An arginine projects from an exposed β-strand of the acyl dehydratase from Eubacteriales, placing a positive charge beside a row of backbone groups available for pairing. Nonpolar helix residues lie on one side of this strand, and a sheet surface of mixed polarity lies on the other.

The target sequence was: MDYGNSIKKWEEFNVGDSTKYAKTITSADIVIWCGLTGDMNPIHLDREYSRKTQFKDIIVPGIYVLGFISATLGKILGSIYASQTVRFTKPVYVNDTISAESTIIDKLENKRMLKLHTRCANQNEETVLDGEALLYIPRP

The starting design, a 79-residue minibinder, was: STLAETMNRYGMFAIENGNSVIYYFPYEEDGVPAVLVFFSSDDGLMSEEEIARFVERFVELREEEGMSADEAVERIYSE

Backbone model:
């Protein structure tokens, strides 16, 4: 079945609809992300530096974890990711398994925008990322 | 451009991603690090001027009216 292969019409989106994505984070993921973005903050790359911080180890960039929300939203074909608010509520470490979920909580009819609650949780079901996304749904 | 002035004022930054630009406005909410993100493209939902106005309005609503980030964003899109 090809759920994500068809573009849904505005009328087909319902409050409560959700999409999910999960991944176990590797050290390679962090190096690749930092290389792609130019974010060379030693808290993400230098274990000796990081062990001296309050985090006690390398932490995963928050913006990288937000990319998992983008993966859930990308399943809504044809939508345009307009804006995102996000809070980084707990540090994320290498080997954490992160589960991302985006749930429609409102439809802004006059703007044709979906408002989604966006959350990432770790393997202990603790929230590590929480926020809201707005997606524009173009007219056919 | 007014976006350049706004970005400098608030310590915003941008990352180019293909034919789009992602703008990051860092802030703090209840002691928690946070970010407001805009996704812009050549087909763009918002112009640079609109992004600048959005950020200034967001700051106003949060600072002067005490709104949460989510409430402020909702208010701005409703305006």
């Amino acid at each position: 079945m090809d759920y994500g292969n068809s573009i849904k019409k505005w009328e087909e989106f319902n409050v409560g609809d959700s999409t999910k994505y999960a991944k176990t984070i590797t050290s390679a993921d962090i190096v690749i992300w930092c290389g792609l973005t130019g974010d060379m903050n030693p808290i993400h790359l230098d274990r000796e530096y990081s062990r001296k911080t309050q985090f006690k180890d390398i932490i995963v960039p928050g913006i990288y974890v937000l990319g998992f929300i983008s993966a859930t939203l990308g399943k809504i074909l044809g939508s345009i990711y307009a804006s995102q608010t996000v809070r980084f509520t707990k540090p994320v470490y290498v080997n954490d398994t992160i589960s991302a979920e985006s749930t429609i909580i409102d439809k802004l009819e006059n703007k044709r925008m979906l408002k989604l609650h966006t959350r990432c949780a770790n393997q202990n079901e603790e929230t590590v990322l929480d926020g809201e996304a707005l997606l524009y749904i173009p007219r056919p | 451009s007014t976006l350049a002035e706004t970005m400098n004022r608030y310590g915003m930054f941008a990352i180019e991603n293909g034919n789009s630009v992602i703008y990051y406005f860092p802030y703090e909410e209840d002691g928690v690090p946070a970010v407001l993100v805009f996704f812009s493209s050549d087909d763009g939902l918002m112009s640079e001027e609109e992004i600048a106005r959005f950020v200034e309005r967001f700051v106003e609503l949060r600072e002067e009216e005490g709104m949460s980030a989510d409430e402020a964003v909702e208010r701005i899109y409703s305006e």

All structures and binding outcomes described here were predicted by computation, and none came from an assay.

The binder's third strand ran along the target strand bearing that arginine, Arg87. Binder residues Pro33, Val35, Val37 and Phe39 made backbone hydrogen bonds with target residues Phe88, Val86, Gln84 and Ala82, respectively. The binder's third helix lay over the adjoining sheet, presenting Asp70, Glu74 and Tyr77. Each mutant of the binder was built on the running best and compared with it.

Glu29Arg + Pro33Leu + Val73Ile was predicted to impair binding severely. Binder Glu29 had lain at the fringe of target Arg87, Pro33 had paired with target Phe88, and Val73 had grazed the sheet. The mutant could not be placed reliably on the target. Repulsion between arginines or a disturbed strand could have been responsible, but the substitutions were not separated.

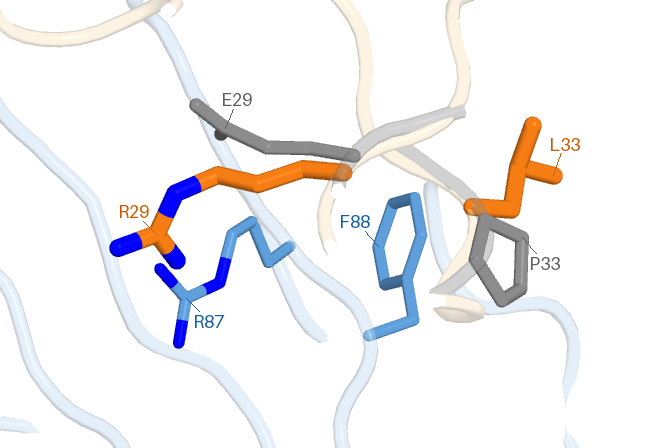
Glu29Arg and Pro33Leu overlaid on the earlier design's pose, with old side chains gray, new ones orange, and target Arg87 and Phe88 blue. Each close-up shows one of several predicted models, with close polar atoms joined by dashes; the discussion ignores those that don't recur across predictions.

Ser78Leu was predicted to improve binding and became the running best. The serine, near the end of the binder's third helix, had made no lasting contact, whereas leucine just reached target Leu108 and Lys111. A longer nonpolar side chain may have suited that leucine and the hydrocarbon stem of the lysine, although the contact was light.

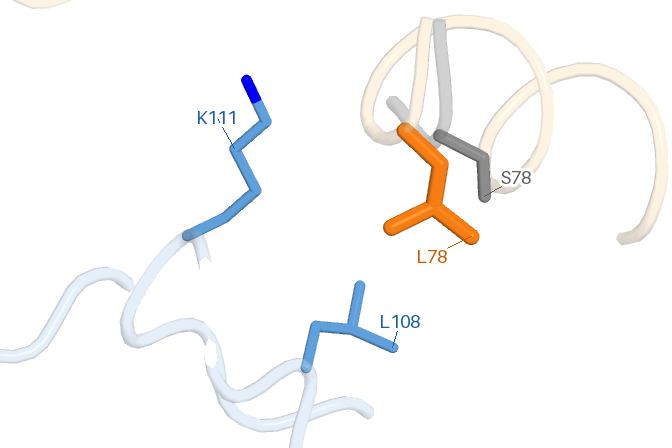
Ser78Leu beside target Leu108 and Lys111.

Ala69Glu, a lone substitution, was predicted to impair binding greatly. The alanine had sat just within reach of target Thr85 and Arg87, and with glutamate no dependable complex emerged. A nearby arginine was thus no guarantee that an acid would fit, perhaps because there was too little room for a larger, charged group.

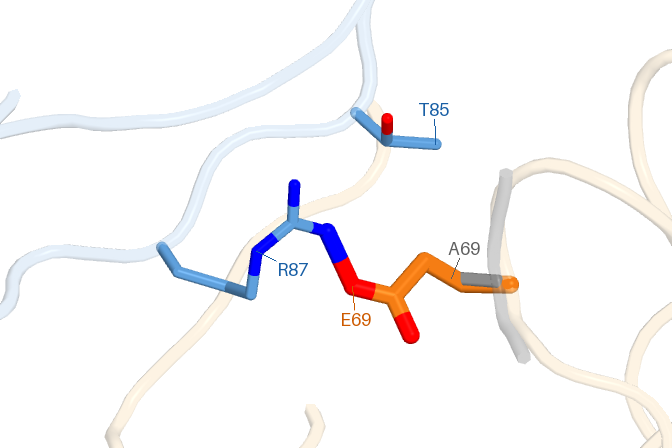
Ala69Glu with target Thr85 and Arg87.

Leu3Ile + Asp43Tyr was predicted to improve binding, and both substitutions were carried forward. Binder position 3, in the first helix, had no persistent target contact before or after. In the binder's loop, Asp43 had rested against target Ile80, a contact the tyrosine gave up. Removing a charge from a nonpolar surface might have helped, but no new contact explained the gain.

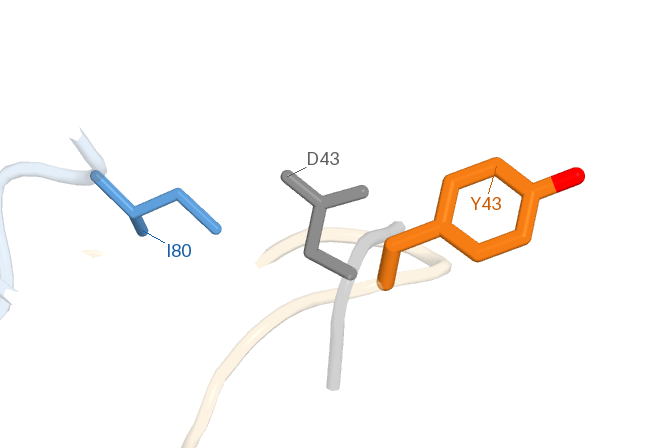
Asp43Tyr shown with target Ile80.

Val35Ala + Val37Leu + Glu74Thr was predicted to improve binding and supplied the next running best. On the binder's pairing strand, Ala35 surrendered side-chain contact with target Val86 and Phe88, while the longer Leu37 reached Leu66 in the target's helix. Both kept their backbone hydrogen bonds. Thr74 replaced a salt bridge to target Lys115 with a hydrogen bond and removed a negative charge from near target Asp106. Binder Phe38 and Phe39 also gained contacts with target Ser83 and Gln84, respectively. The strand may have settled more snugly, though no single substitution could be credited.

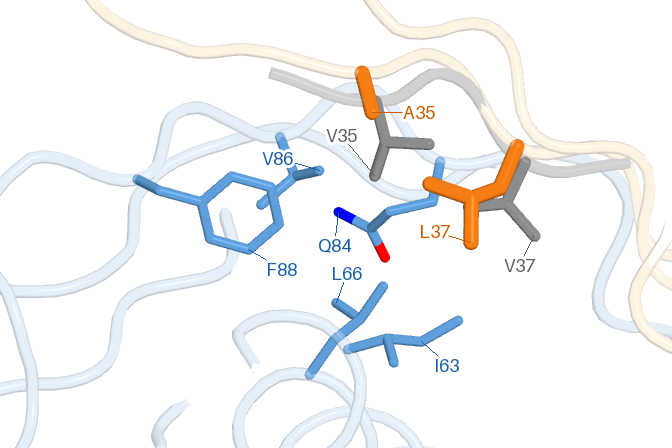
Val37Leu and Val35Ala among target Ile63, Leu66, Gln84, Val86 and Phe88.

Ala34Trp + Phe39Met + Asp70Lys was predicted to impair binding sharply. The tryptophan spread over target Thr85 to Arg87, but Met39 lost the phenylalanine's hold on target Tyr81 to Gln84. In the running best, binder Glu29 and Asp70 both formed salt bridges with target Arg87. These disappeared, as did the hydrogen bonds to target Thr85 and Phe88. The paired strand seemed to have loosened at both ends.

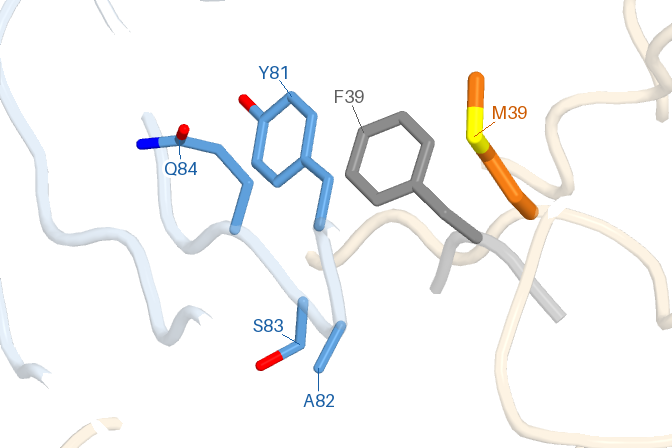
Phe39Met alongside target Tyr81, Ala82, Ser83 and Gln84.

For Tyr24Glu + Leu37Phe + Phe39Tyr, the prediction was strongly impaired binding. Phe37 touched more of the target than leucine had, adding Ile63 and Val86. However, Glu24 on the binder's second strand retained little of the tyrosine's contact with target Ile63, and Tyr39 gained a hydrogen bond to target Tyr81 while losing the backbone bond to Ala82. A charge beside the nonpolar helix, or crowding by the new ring, may have outweighed the added contacts.

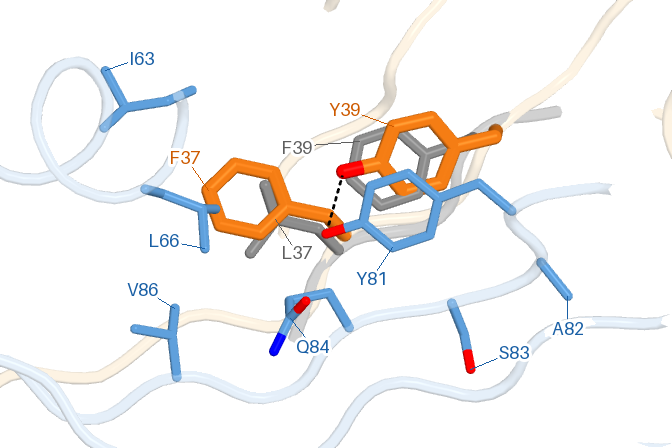
Leu37Phe and Phe39Tyr with target Ile63, Leu66, Tyr81 to Gln84, and Val86.

Leu78Val was predicted to leave binding essentially unchanged and was not retained. Binder Leu78 by now lay against target Leu108, whereas the shorter valine only brushed that residue and Lys111. Close packing at this edge appeared dispensable.

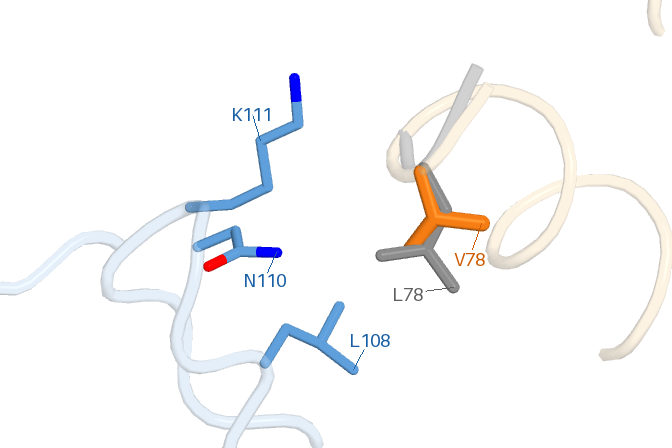
Leu78Val near target Leu108, Asn110 and Lys111.

Leu45Pro + Asp70Asn made little difference to predicted binding, so the running best stood. The loop proline kept contact with target Ile80 and Ala82 but not Tyr136. Asn70 preserved the hydrogen bond to target Thr85 while shedding both the salt bridge to Arg87 and the like-charge encounter with Glu132. Those two electrostatic changes may have roughly cancelled.

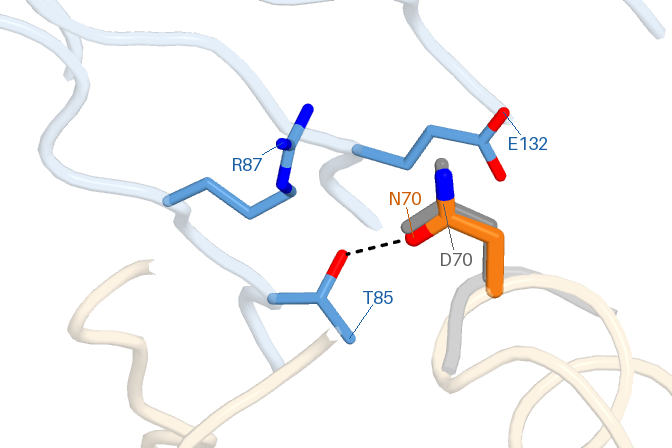
Asp70Asn among target Thr85, Arg87 and Glu132.

With Phe39Tyr + Leu45Phe, binding was predicted to stay about the same, and neither was kept. Tyr39 held on to target Tyr81 alone, losing the backbone bond to Ala82, while Phe45 added target Met113 to the loop's contacts. The larger loop residue may have offset a loss on the strand, or both changes may have been mild.

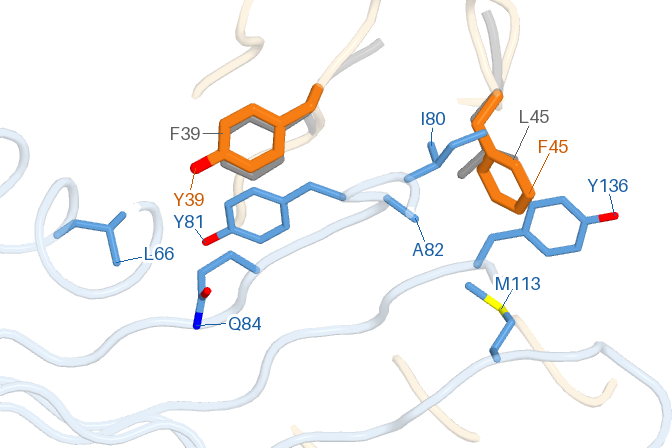
Leu45Phe and Phe39Tyr with target Leu66, Ile80, Tyr81, Ala82, Gln84, Met113 and Tyr136.

Ala35Trp + Leu78Gln was predicted to impair binding heavily. Trp35 kept its backbone bond and reached target Phe88, but binder Glu29, Val32 and Pro33 lost their respective contacts with target Arg87, Thr89 and Phe88. The polar Gln78 merely skimmed the patch around target Leu108. The bulky indole plausibly displaced one end of the strand, though the glutamine could have contributed.

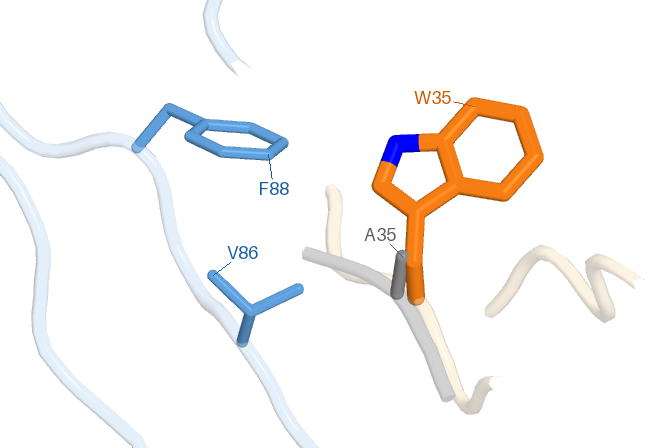
Ala35Trp beside target Val86 and Phe88.

Ala34Gly + Ala35Ser was predicted to impair binding by a wide margin. Without its methyl group, binder position 34 no longer rested on target Arg87. Ser35 kept the backbone bond to target Val86, but binder Leu45 lost contact with target Ile80. Glycine's flexibility could have destabilized the strand, and a hydroxyl may have suited the nonpolar surroundings of position 35 poorly.

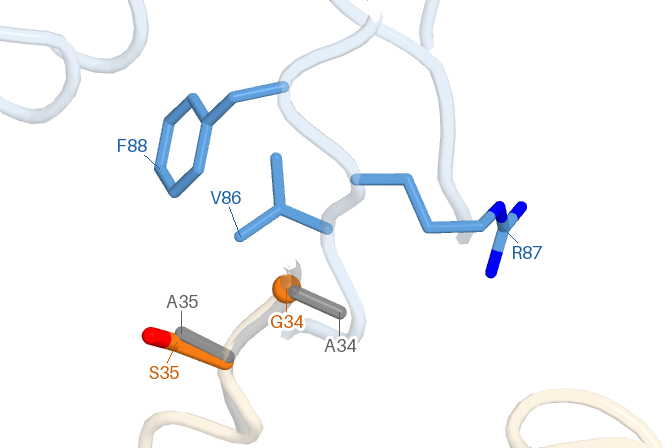
Ala35Ser and Ala34Gly opposite target Val86, Arg87 and Phe88.

Val32Ile had no appreciable effect on predicted binding and was set aside. Either side chain, at the start of the binder's third strand, lay against target Thr89, and the extra carbon found no new partner.

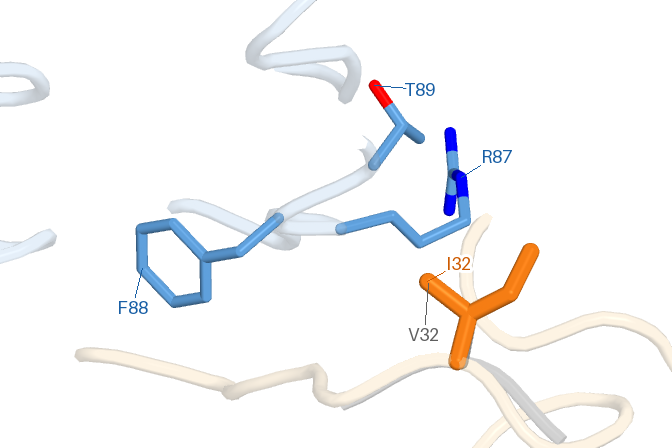
Val32Ile with target Arg87, Phe88 and Thr89.

Ala34Ser was predicted to be about neutral for binding, and alanine stayed. Serine maintained the contact with target Arg87, which binder Val32 now also touched. This strand position seemed to accept a small side chain whether polar or not.

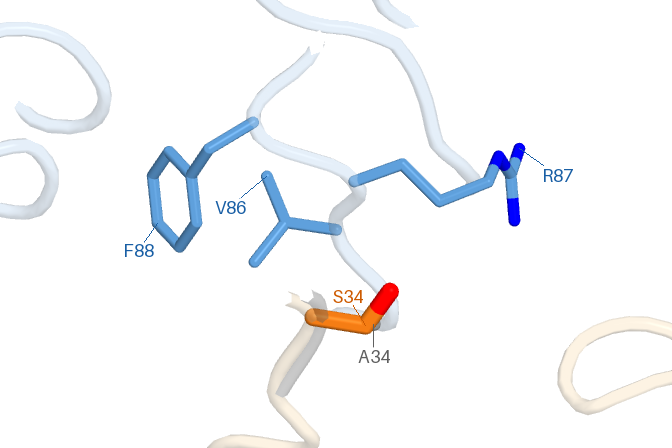
Ala34Ser next to target Val86, Arg87 and Phe88.

Leu36Ile was predicted to impair binding. Both isomers made only glancing contact with target Gln84 and Thr85. Binder Phe38 lost its contact with target Ser83, while binder Glu29 and Phe39 gained packing against target Arg87 and Ala82. Branching nearer the backbone may have shifted the strand, but these mixed changes offered no clear explanation.

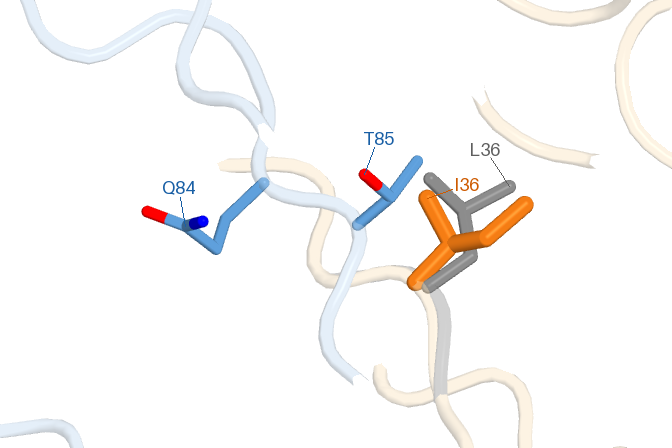
Leu36Ile near target Gln84 and Thr85.

Glu29Arg + Asp70Arg + Leu78Met was predicted to impair binding drastically. The mutant had no credible bound arrangement, so its contacts could not be read. Both acids that had paired with target Arg87 were now positive, which made repulsion a likely cause. The effect of replacing the leucine against target Leu108 remained unknown.

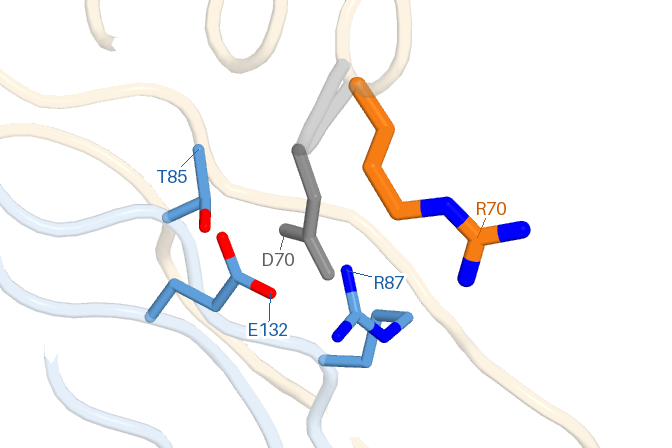
Asp70Arg overlaid on the earlier design's pose, with target Thr85, Arg87 and Glu132.

For Ala34Ile + Tyr77Gln, a large impairment of binding was predicted, and the binder's placement became uncertain. Binder Tyr77 had hydrogen-bonded to target Ser83 while covering Met113 and Leu134, a dual role that glutamine, lacking a ring, would struggle to fill. Isoleucine might also have crowded target Arg87, so the cause could have lain at either position.

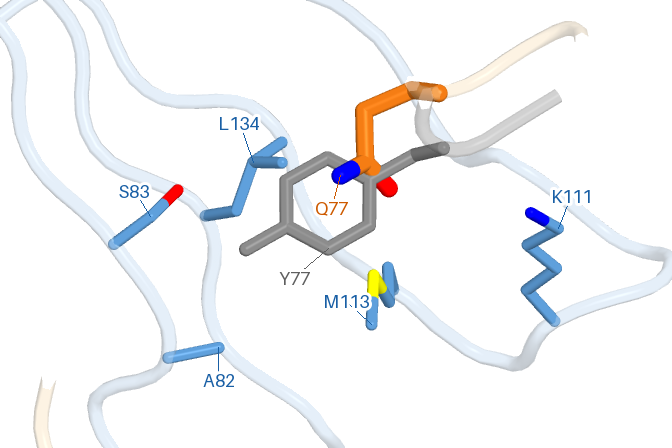
Tyr77Gln among target Ala82, Ser83, Lys111, Met113 and Leu134.

Leu45Pro alone was predicted to leave binding much as it was and was not adopted. Proline touched only target Ala82, where leucine had also reached Ile80 and Tyr136. Together with the earlier mutants at this position, this suggested that the loop's packing contributed little.

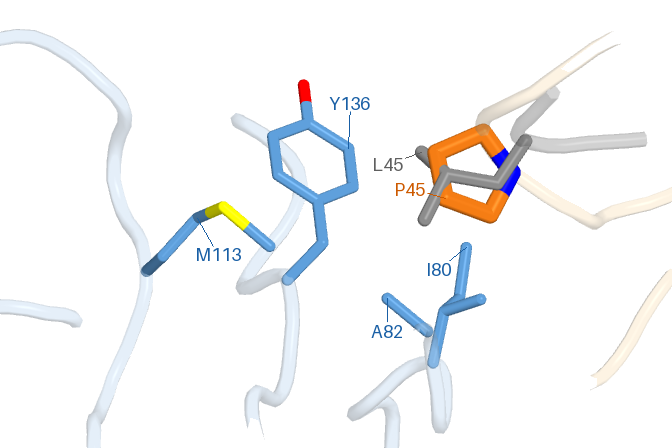
Leu45Pro with target Ile80, Ala82, Met113 and Tyr136.

Tyr43Leu + Asp70Trp was predicted to impair binding severely. Leu43 restored a loop contact with target Ile80. Trp70 lay against target Lys115 and Glu132 and hydrogen-bonded to the latter, but abandoned target Thr85 and Arg87. Since asparagine had been tolerated here, bulk or the lost Thr85 bond seemed a likelier cause than lost charge, although a cost from Leu43 could not be excluded.

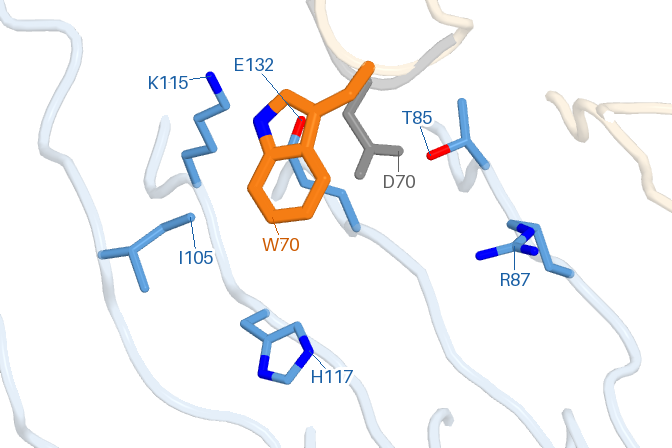
Asp70Trp amid target Thr85, Arg87, Ile105, Lys115, His117 and Glu132.

The best design overall carried Leu3Ile + Val35Ala + Val37Leu + Asp43Tyr + Glu74Thr + Ser78Leu. It was predicted to bind far better than the starting design, through a confidently modelled interface.

Its sequence was: STIAETMNRYGMFAIENGNSVIYYFPYEEDGVPAALLFFSSDYGLMSEEEIARFVERFVELREEEGMSADEAVTRIYLE

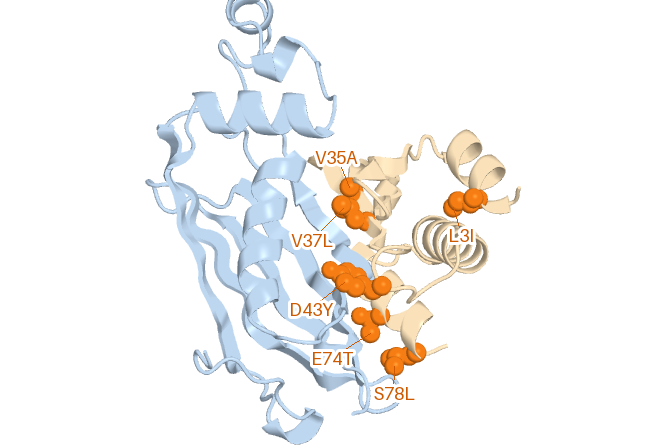
The final complex, with the target pale blue, the binder pale orange, and side chains that differ from the start as orange spheres.

The predictions favored a binder that paired its backbone with the target strand from Ala82 to Phe88 and fitted its side chains to the space on either side. That meant small residues at binder positions 34 (alanine or serine) and 35 (alanine), leucine rather than isoleucine at 36, and a leucine at 37 reaching target Leu66. Binder Tyr24 and Phe39 supplied aromatic cover for target Ile63 and Tyr81. On the binder's helix, the favored arrangement had alanine at 69, aspartate or asparagine at 70 bonding to target Thr85, threonine at 74 meeting target Lys115, tyrosine at 77 over target Met113 and Leu134, and an aliphatic residue at 78 near target Leu108. Binder positions 32 and 45 tolerated the alternatives tried.

The predictions argued against glutamate at binder position 69. Less directly, since the evidence came from combined substitutions, they disfavored positive charges at 29 and 70 around target Arg87, bulky residues at 34, 35 or 70, glycine at 34, and loss of the rings at 24, 39 or 77. Added side-chain contact generally brought no predicted benefit when the pairing of the two strands suffered.